Side-chain swaps in a nanobody directed at a DUF1850 protein

A tryptophan on a β-strand, with its broad aromatic ring, was the most distinctive residue of the site studied on a DUF1850 domain-containing protein from Hyphomicrobiales. The binder was a nanobody (VHH) of 123 residues. All structures and effects described here came from computed predictions of the interface, and none was measured.

Target sequence: MEFCLLAAGATVRLGTMALTLAWTHSIEKIRWEEDYRATPAGVVLLEDRIQGTGAGMEPPSDAKFDGKWWRYNPHVAPLPQVILRRSGMTVGDWQVCIGGANGQTCKPMGDYLPDPKADPVTLTTCP

Starting binder sequence: QVQLVESGGGLAQAGGSLRLSCAASGRTFSDYIMAWFRQPPGKEREFVAAGYFLIDFKYYADSVKGRFTISRDNAKNTVYLQMNSLKPEDTAVYYCAAQDLGPFSSPGDYDYWGQGTQVTVSS

Computed backbone of the complex, before any changes:
């Protein structure tokens, strides 16, 4: 089971069942990361990480701080899809991080798309 | 299609409280980011609070943290803004907004908006 990106009528197979989405919050310029897994039941959110010191932030009550990141392991049902908006992003594109034998490689989402500007982009399991 | 309807605005005295409601219809909001913005008289619309309720994450503007609380009632598909220790500076039209997953700090990040509800705080 692998991930696909759907955008502007195109389907892009990512060749992985695990990826991290990363982006930057526009006001505080803090990095946000979410780990996803492709499963027969859908897209599973495994872990959420939010970089920051907690100013203005109210993380989940069971989140843990490691000195740089708040980490939370949500227990949510598999999602049929995740719809990702690219409009309004003032500090950068979504980054798609995919692991290999030597760790993750992160690239802008536009690098994966035939139309690099397509909006929205749907993350889903491939048919 | 998502529709948002605010309620709960009105007059309050400084130091008082109000609770705003935003009833949503259409899609389930478990995968949305919900936010409150406000527009003070003669000023631009400004961010108040946001919730990414799938993971129970909340974020507040500096001017309201400690006084305002965003929350959600999943059974009613309704988001609330509890406003305590109100100040005259909180006088504004308050707007509920929603988006699919994305950045959440700017008005341009949001696809769905309510009509607004007036909050007036007298000294």
């Amino acid at each position: 089971m692998e991930f696909c990106l759907l955008a502007a009528g195109a389907t892009v197979r990512l060749g992985t069942m695990a990826l991290t989405l990363a982006w930057t919050h526009s006001i505080e310029k803090i990095r946000w990361e979410e780990d996803y897994r492709a499963t027969p039941a859908g897209v599973v959110l495994l872990e959420d990480r939010i970089q920051g010191t907690g100013a203005g932030m109210e993380p989940p009550s069971d989140a843990k701080f490691d000195g740089k990141w708040w980490r939370y392991n949500p227990h949510v049902a598999p999602l049929p899809q995740v719809i990702l908006r690219r409009s309004g992003m003032t500090v950068g594109d979504w980054q798609v991080c995919i692991g290999g034998a030597n760790g993750q490689t992160c690239k802008p989402m536009g690098d994966y798309l035939p139309d690099p500007k397509a909006d929205p982009v749907t993350l889903t399991t491939c048919p | 299609q998502v529709q948002l309807v605010e309620s709960g605005g009105g007059l309050a005295q400084a130091g008082g409280s109000l609770r705003l409601s935003c009833a949503a219809s259409g899609r389930t909001f478990s995968d949305y980011i919900m936010a409150w913005f406000r527009q003070p008289p003669g000023k631009e619309r400004e961010f108040v609070a946001a919730g990414y309720f799938l993971i129970d994450f909340k974020y507040y503007a500096d001017s309201v943290k400690g006084r305002f609380t965003i929350s959600r009632d999943n059974a009613k598909n309704t988001v609330y803004l509890q406003m305590n220790s109100l100040k005259p500076e909180d006088t504004a039209v308050y707007y509920c907004a929603a988006q699919d997953l994305g950045p959440f700090s700017s008005p341009g990040d949001y696809d769905y908006w309510g009509q607004g509800t007036q909050v007036t705080v007298s000294s």

The starting binder met the target mainly through two of its binding loops. CDR2 lay against target Trp32 and the loop around target Glu58, while CDR3 reached from target His25 to target Arg85. Each design made one swap in the parent, meaning the best binder up to that point, and only improvements were carried forward.

After Phe104Ser, the predicted interface with the target was less stable. In the parent, this CDR3 phenylalanine rested against target His25 and Trp32, whereas the serine design could not be placed with confidence. A small polar side chain probably could not replace an aromatic ring among other rings.

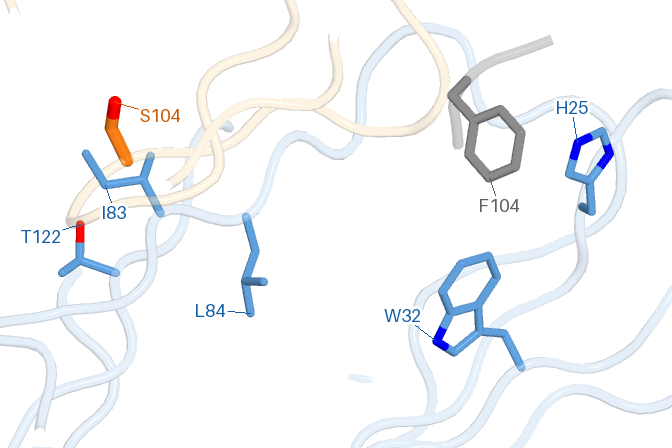
Phe104Ser laid onto the parent's pose near target His25 and Trp32, with the old side chain gray, the new one orange and target residues blue. Only one of the repeated predictions is pictured each time, with dashes for its possible hydrogen bonds; only those that persist from model to model count as bonds in the text.

Relative to the parent, Tyr52Val lowered the predicted affinity. The CDR2 tyrosine had touched target Trp32 and Glu34 and hydrogen-bonded to the latter. No reliable pose emerged with valine, which presumably fell short in reach and had no hydroxyl to offer.

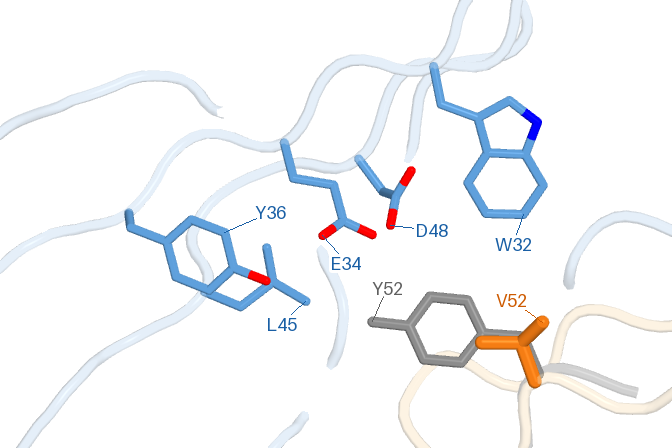
Tyr52Val with target Trp32, Glu34 and Tyr36.

According to the prediction, Ser105Val made the binder no better or worse at holding the target. The CDR3 serine's hydrogen bonds to target Ser26 and the backbone of target Ile27 disappeared, but valine still touched Ile27, and binder Asp111 gained packing against target Arg85. Those bonds seemed either to add little or to be easily offset.

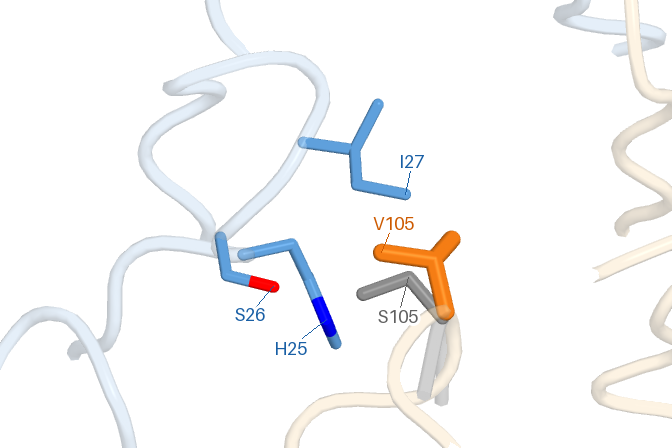
Ser105Val with target His25, Ser26 and Ile27.

Ser105Leu left modelled binding essentially unchanged. Leucine gave up the same hydrogen bonds and lay against target His25 and Ile27, while binder Tyr60 gained a hydrogen bond to target Glu58. The position thus accepted a larger nonpolar side chain without evident benefit.

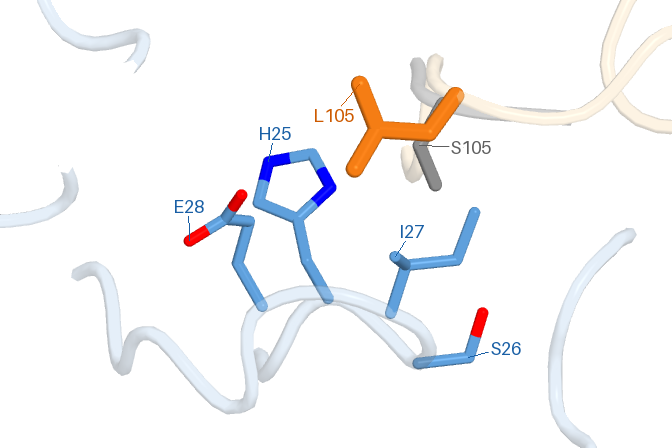
Ser105Leu beside the target stretch from His25 to Glu28.

The binder bearing Lys58Tyr was predicted to underperform the parent. The CDR2 lysine had rested against target Glu58 and paired with it backbone to backbone; the tyrosine design had no dependable pose. Since tyrosine offers the same backbone groups, the loss may have reflected the missing positive charge near the glutamate, or the ring's bulk.

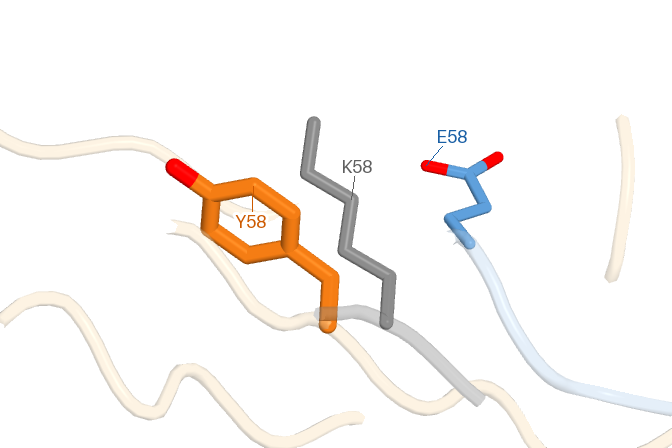
Lys58Tyr with target Glu58.

With Tyr52Leu, the modelled interface was less stable, and the binder's placement was uncertain. Leucine is longer than valine, yet neither substituted for tyrosine against target Trp32 and Glu34. This suggested that the ring, its hydroxyl or both mattered beyond simple hydrophobicity.

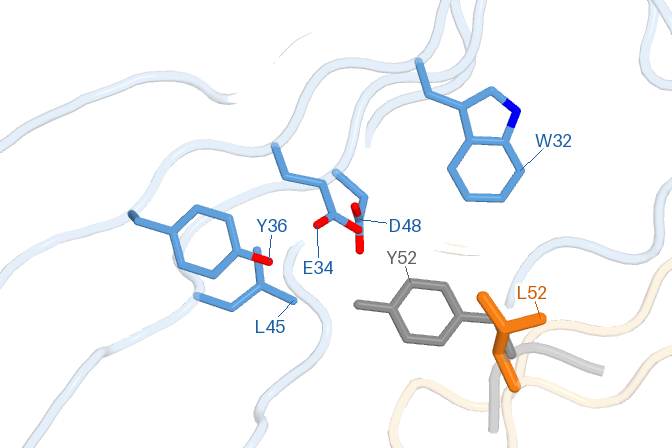
Tyr52Leu with target Trp32, Glu34 and Leu45.

Gln99Asn raised the computed affinity relative to the parent. The CDR3 glutamine had made no consistent contact, whereas asparagine, shorter by one methylene, settled against target Arg85. Binder Tyr60 also gained a hydrogen bond to target Glu58, but that bond had accompanied Ser105Leu without benefit, making the fit at Arg85 the likelier explanation. This design became the parent.

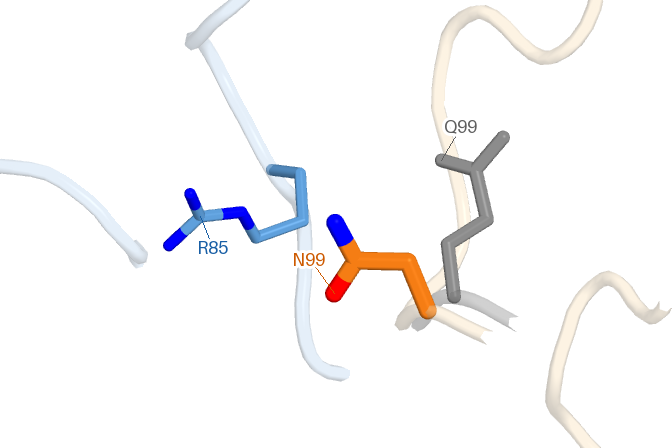
Gln99Asn with target Arg85.

In the prediction, Ile55Leu made the binder far worse at holding the target. The CDR2 isoleucine had nestled among target Asp48, Tyr72 and Pro74, and no trustworthy pose was found with leucine. The two side chains are isomers, so the large loss pointed to shape, probably the position of the branch.

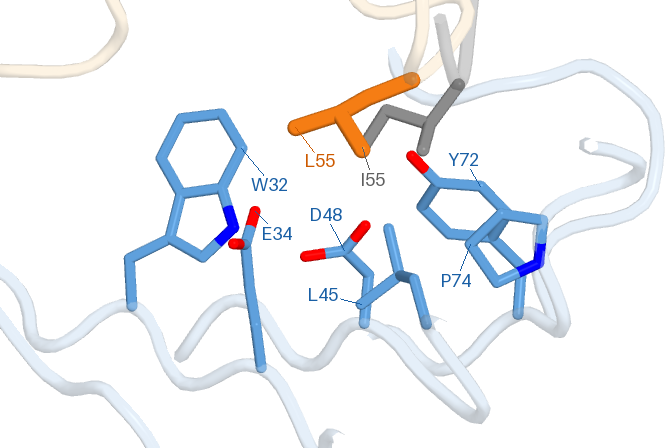
Ile55Leu with target Asp48, Tyr72 and Pro74.

Asp111Trp made no appreciable difference to predicted binding. In CDR3, a salt bridge to target Arg85 gave way to tryptophan packing against that arginine. Binder Leu101 gained contact with target Val82, while binder Tyr60 lost its bond to target Glu58 and binder Lys65 left target Gly56. The gains and losses may have balanced.

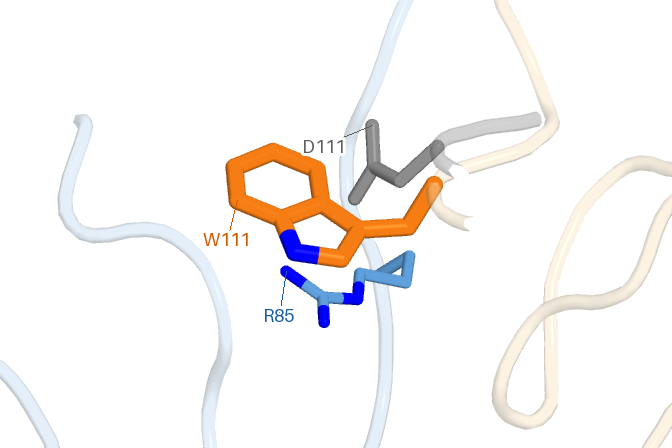
Asp111Trp with target Arg85.

The design carrying Gly102Phe fell far below the parent in the calculation. The CDR3 glycine had only grazed target Trp23 and Trp94, and the phenylalanine design could not be positioned reliably. There may have been no room for a ring, or the loop may have needed a backbone conformation that glycine adopts most easily.

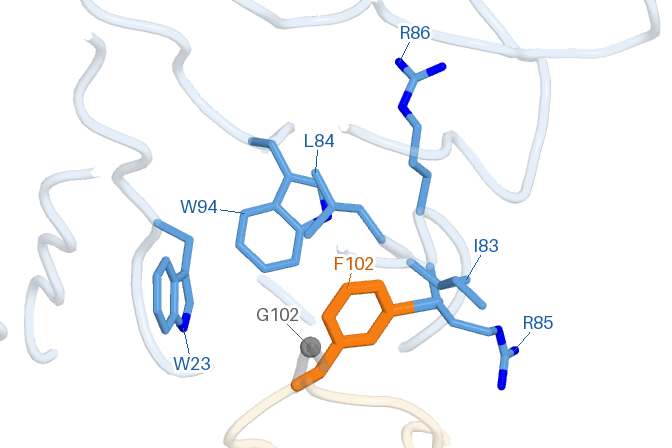
Gly102Phe with target Trp23, Arg85 and Trp94.

The interface after Asp100Ile was predicted to be less stable. Isoleucine kept this CDR3 position's contacts with target Ile83 and Arg85 and added target Leu84 and Pro120, while binder Tyr60 lost its hydrogen bond to target Glu58. The wider packing possibly failed to repay the removal of a negative charge beside the arginine.

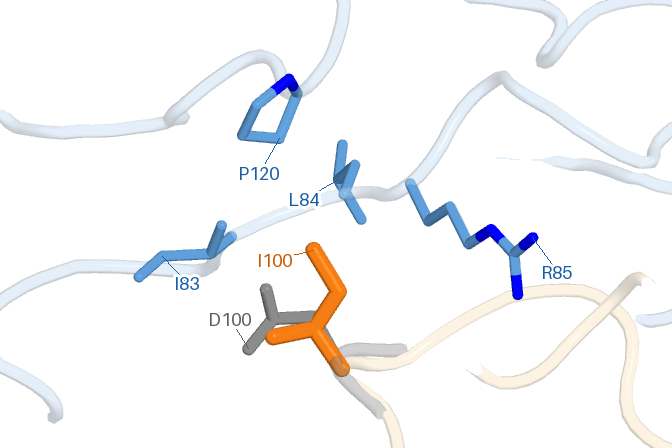
Asp100Ile with target Ile83, Leu84, Arg85 and Pro120.

Compared with the parent, Phe104Leu lowered the expected affinity. Leucine preserved hydrophobic character where phenylalanine had met target His25 and Trp32, but it yielded no well-defined pose. Together with the serine result, this suggested a need for a large, flat aromatic face.

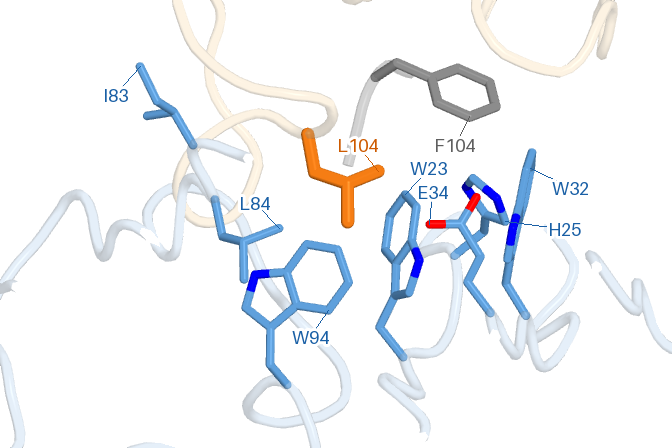
Phe104Leu laid onto the parent's pose near target Trp23, His25 and Trp32.

As modelled, Phe57Gln left the binder far less able to hold the target. The CDR2 ring had occupied a hydrophobic patch formed by target Trp32, Ile50, Met57 and Pro59. The glutamine design had no credible placement, probably because an amide is costly to bury among nonpolar groups and covers them poorly.

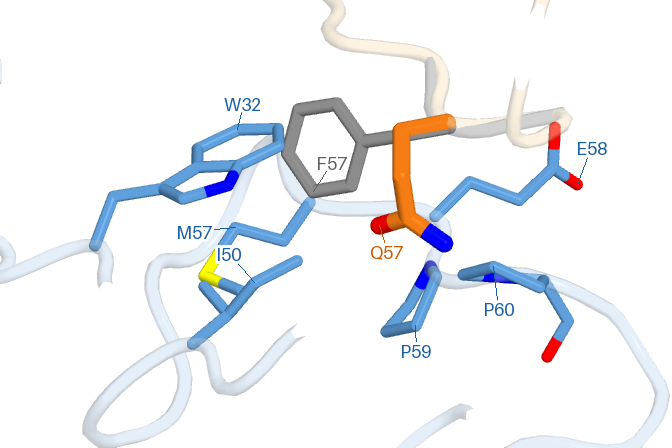
Phe57Gln laid onto the parent's pose near target Trp32, Ile50, Met57 and Pro59.

Asp56Arg helped predicted binding. The CDR2 aspartate had only brushed target Glu58, Pro59 and Pro60. Arginine lay against Pro60, formed a salt bridge with target Asp62 and hydrogen-bonded to the backbone of target Asn73. Binder Ile55 gained a backbone hydrogen bond to target Tyr72 and binder Phe57 reached target Glu58, although binder Tyr60 lost its bond to that glutamate. A long, positive side chain apparently suited this acidic stretch, and the design became the parent, carrying Asp56Arg + Gln99Asn.

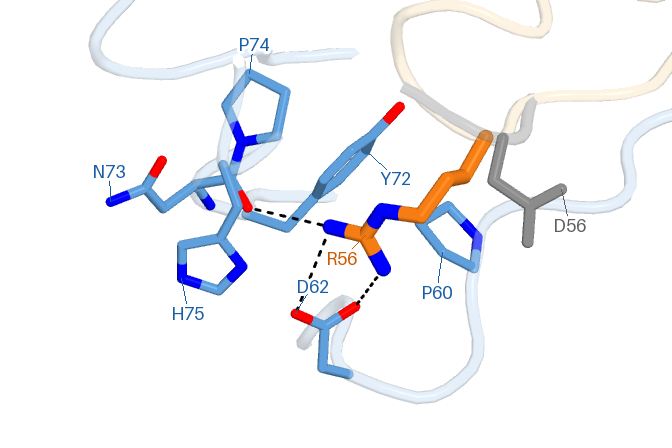
Asp56Arg with target Pro60, Asp62 and Asn73.

The binder bearing Tyr59Leu was predicted to perform like the parent. Leucine kept this CDR2 position against target Gly56 and Met57 but lost both the packing and the hydrogen bond with target Glu28, which therefore appeared dispensable.

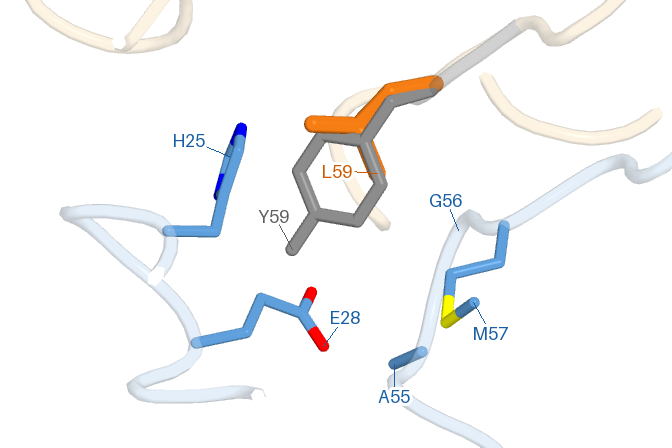
Tyr59Leu with target Glu28, Gly56 and Met57.

After Tyr110Val, the computed interface was about as stable as before. The CDR3 tyrosine had scarcely reached target Arg85, and valine made no lasting contact, yet the pose shifted. Binder Tyr52 left target Glu34 and hydrogen-bonded to target His25, binder Phe47 met target Ile27, and binder Ile55 lost its packing against target Tyr72. The local contacts did not explain this rearrangement.

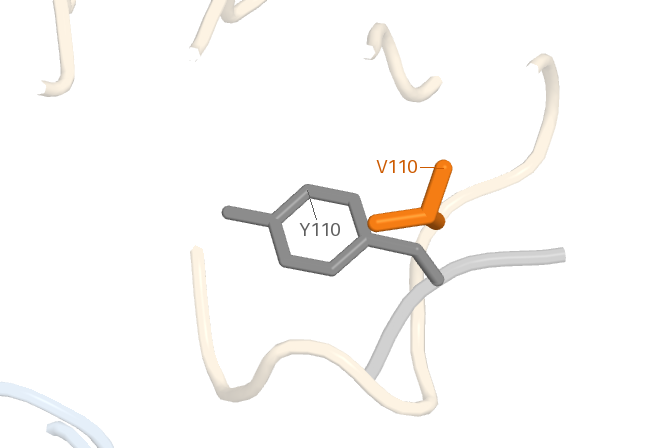
Tyr110Val, with no target residue close enough to be drawn.

Tyr59Trp neither raised nor lowered the predicted affinity. Tryptophan lost the hydrogen bond to target Glu28, still touched target Glu28, Gly56 and Met57, and added target His25, while binder Phe57 lost contact with target Glu58. As with leucine, covering Gly56 and Met57 seemed sufficient.

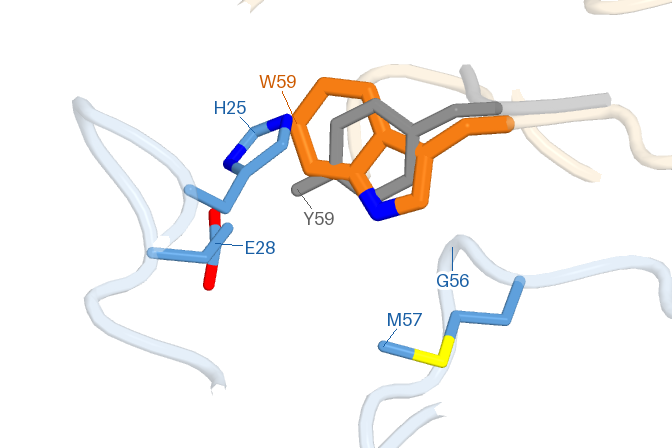
Tyr59Trp with target His25, Glu28, Gly56 and Met57.

According to the prediction, Leu101Tyr made the binder better at holding the target. The CDR3 leucine had touched target Leu84 and Trp94. Tyrosine kept the Trp94 contact and the backbone pairing with target Arg85, and it both packed against and hydrogen-bonded to target Trp23, Trp32 and Glu34. Binder Pro103 also met Trp23, while binder Tyr52 lost its contacts with Trp32 and Glu34. A ring with a polar tip probably suited this pocket, where aromatic walls also offered hydrogen-bonding partners. The swap was kept.

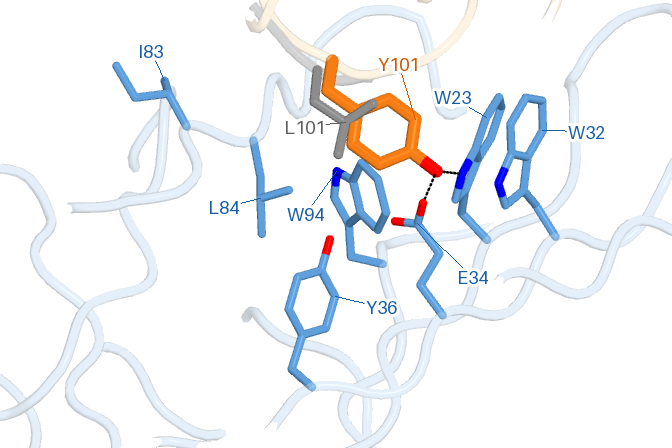
Leu101Tyr with target Trp23, Trp32, Glu34 and Trp94.

The best design overall carried Asp56Arg + Gln99Asn + Leu101Tyr. It was predicted to be far better than the starting binder, although confidence in its modelled interface was only moderate.

Final binder sequence: QVQLVESGGGLAQAGGSLRLSCAASGRTFSDYIMAWFRQPPGKEREFVAAGYFLIRFKYYADSVKGRFTISRDNAKNTVYLQMNSLKPEDTAVYYCAANDYGPFSSPGDYDYWGQGTQVTVSS

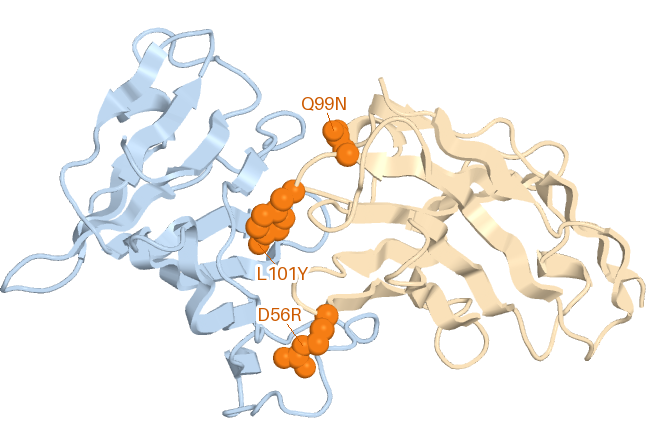
The whole final complex, with the target pale blue, the binder pale orange and the side chains that differ from the start as orange spheres.

Overall, the predictions favored a binder that surrounded the target's tryptophans with closely fitting side chains: isoleucine at binder position 55, phenylalanine at 57 and 104, and a hydrogen-bonding tyrosine at 101. They also favored a long, positive arginine at binder position 56, facing target Asp62, and a short amide at 99, beside target Arg85. Backbone pairing at binder positions 58, 60 and 101 accompanied these contacts. Binder Lys58, Asp100 and Gly102 were preferred to the alternatives tried, as was Tyr52, although it was tested only before Tyr101 took over its partners. Binder positions 59, 105, 110 and 111 tolerated their swaps without gain. The predictions argued against removing the rings at 52, 57 or 104, moving the branch at 55, adding a bulky ring at 102, and trading the charges at 58 or 100 for large neutral side chains.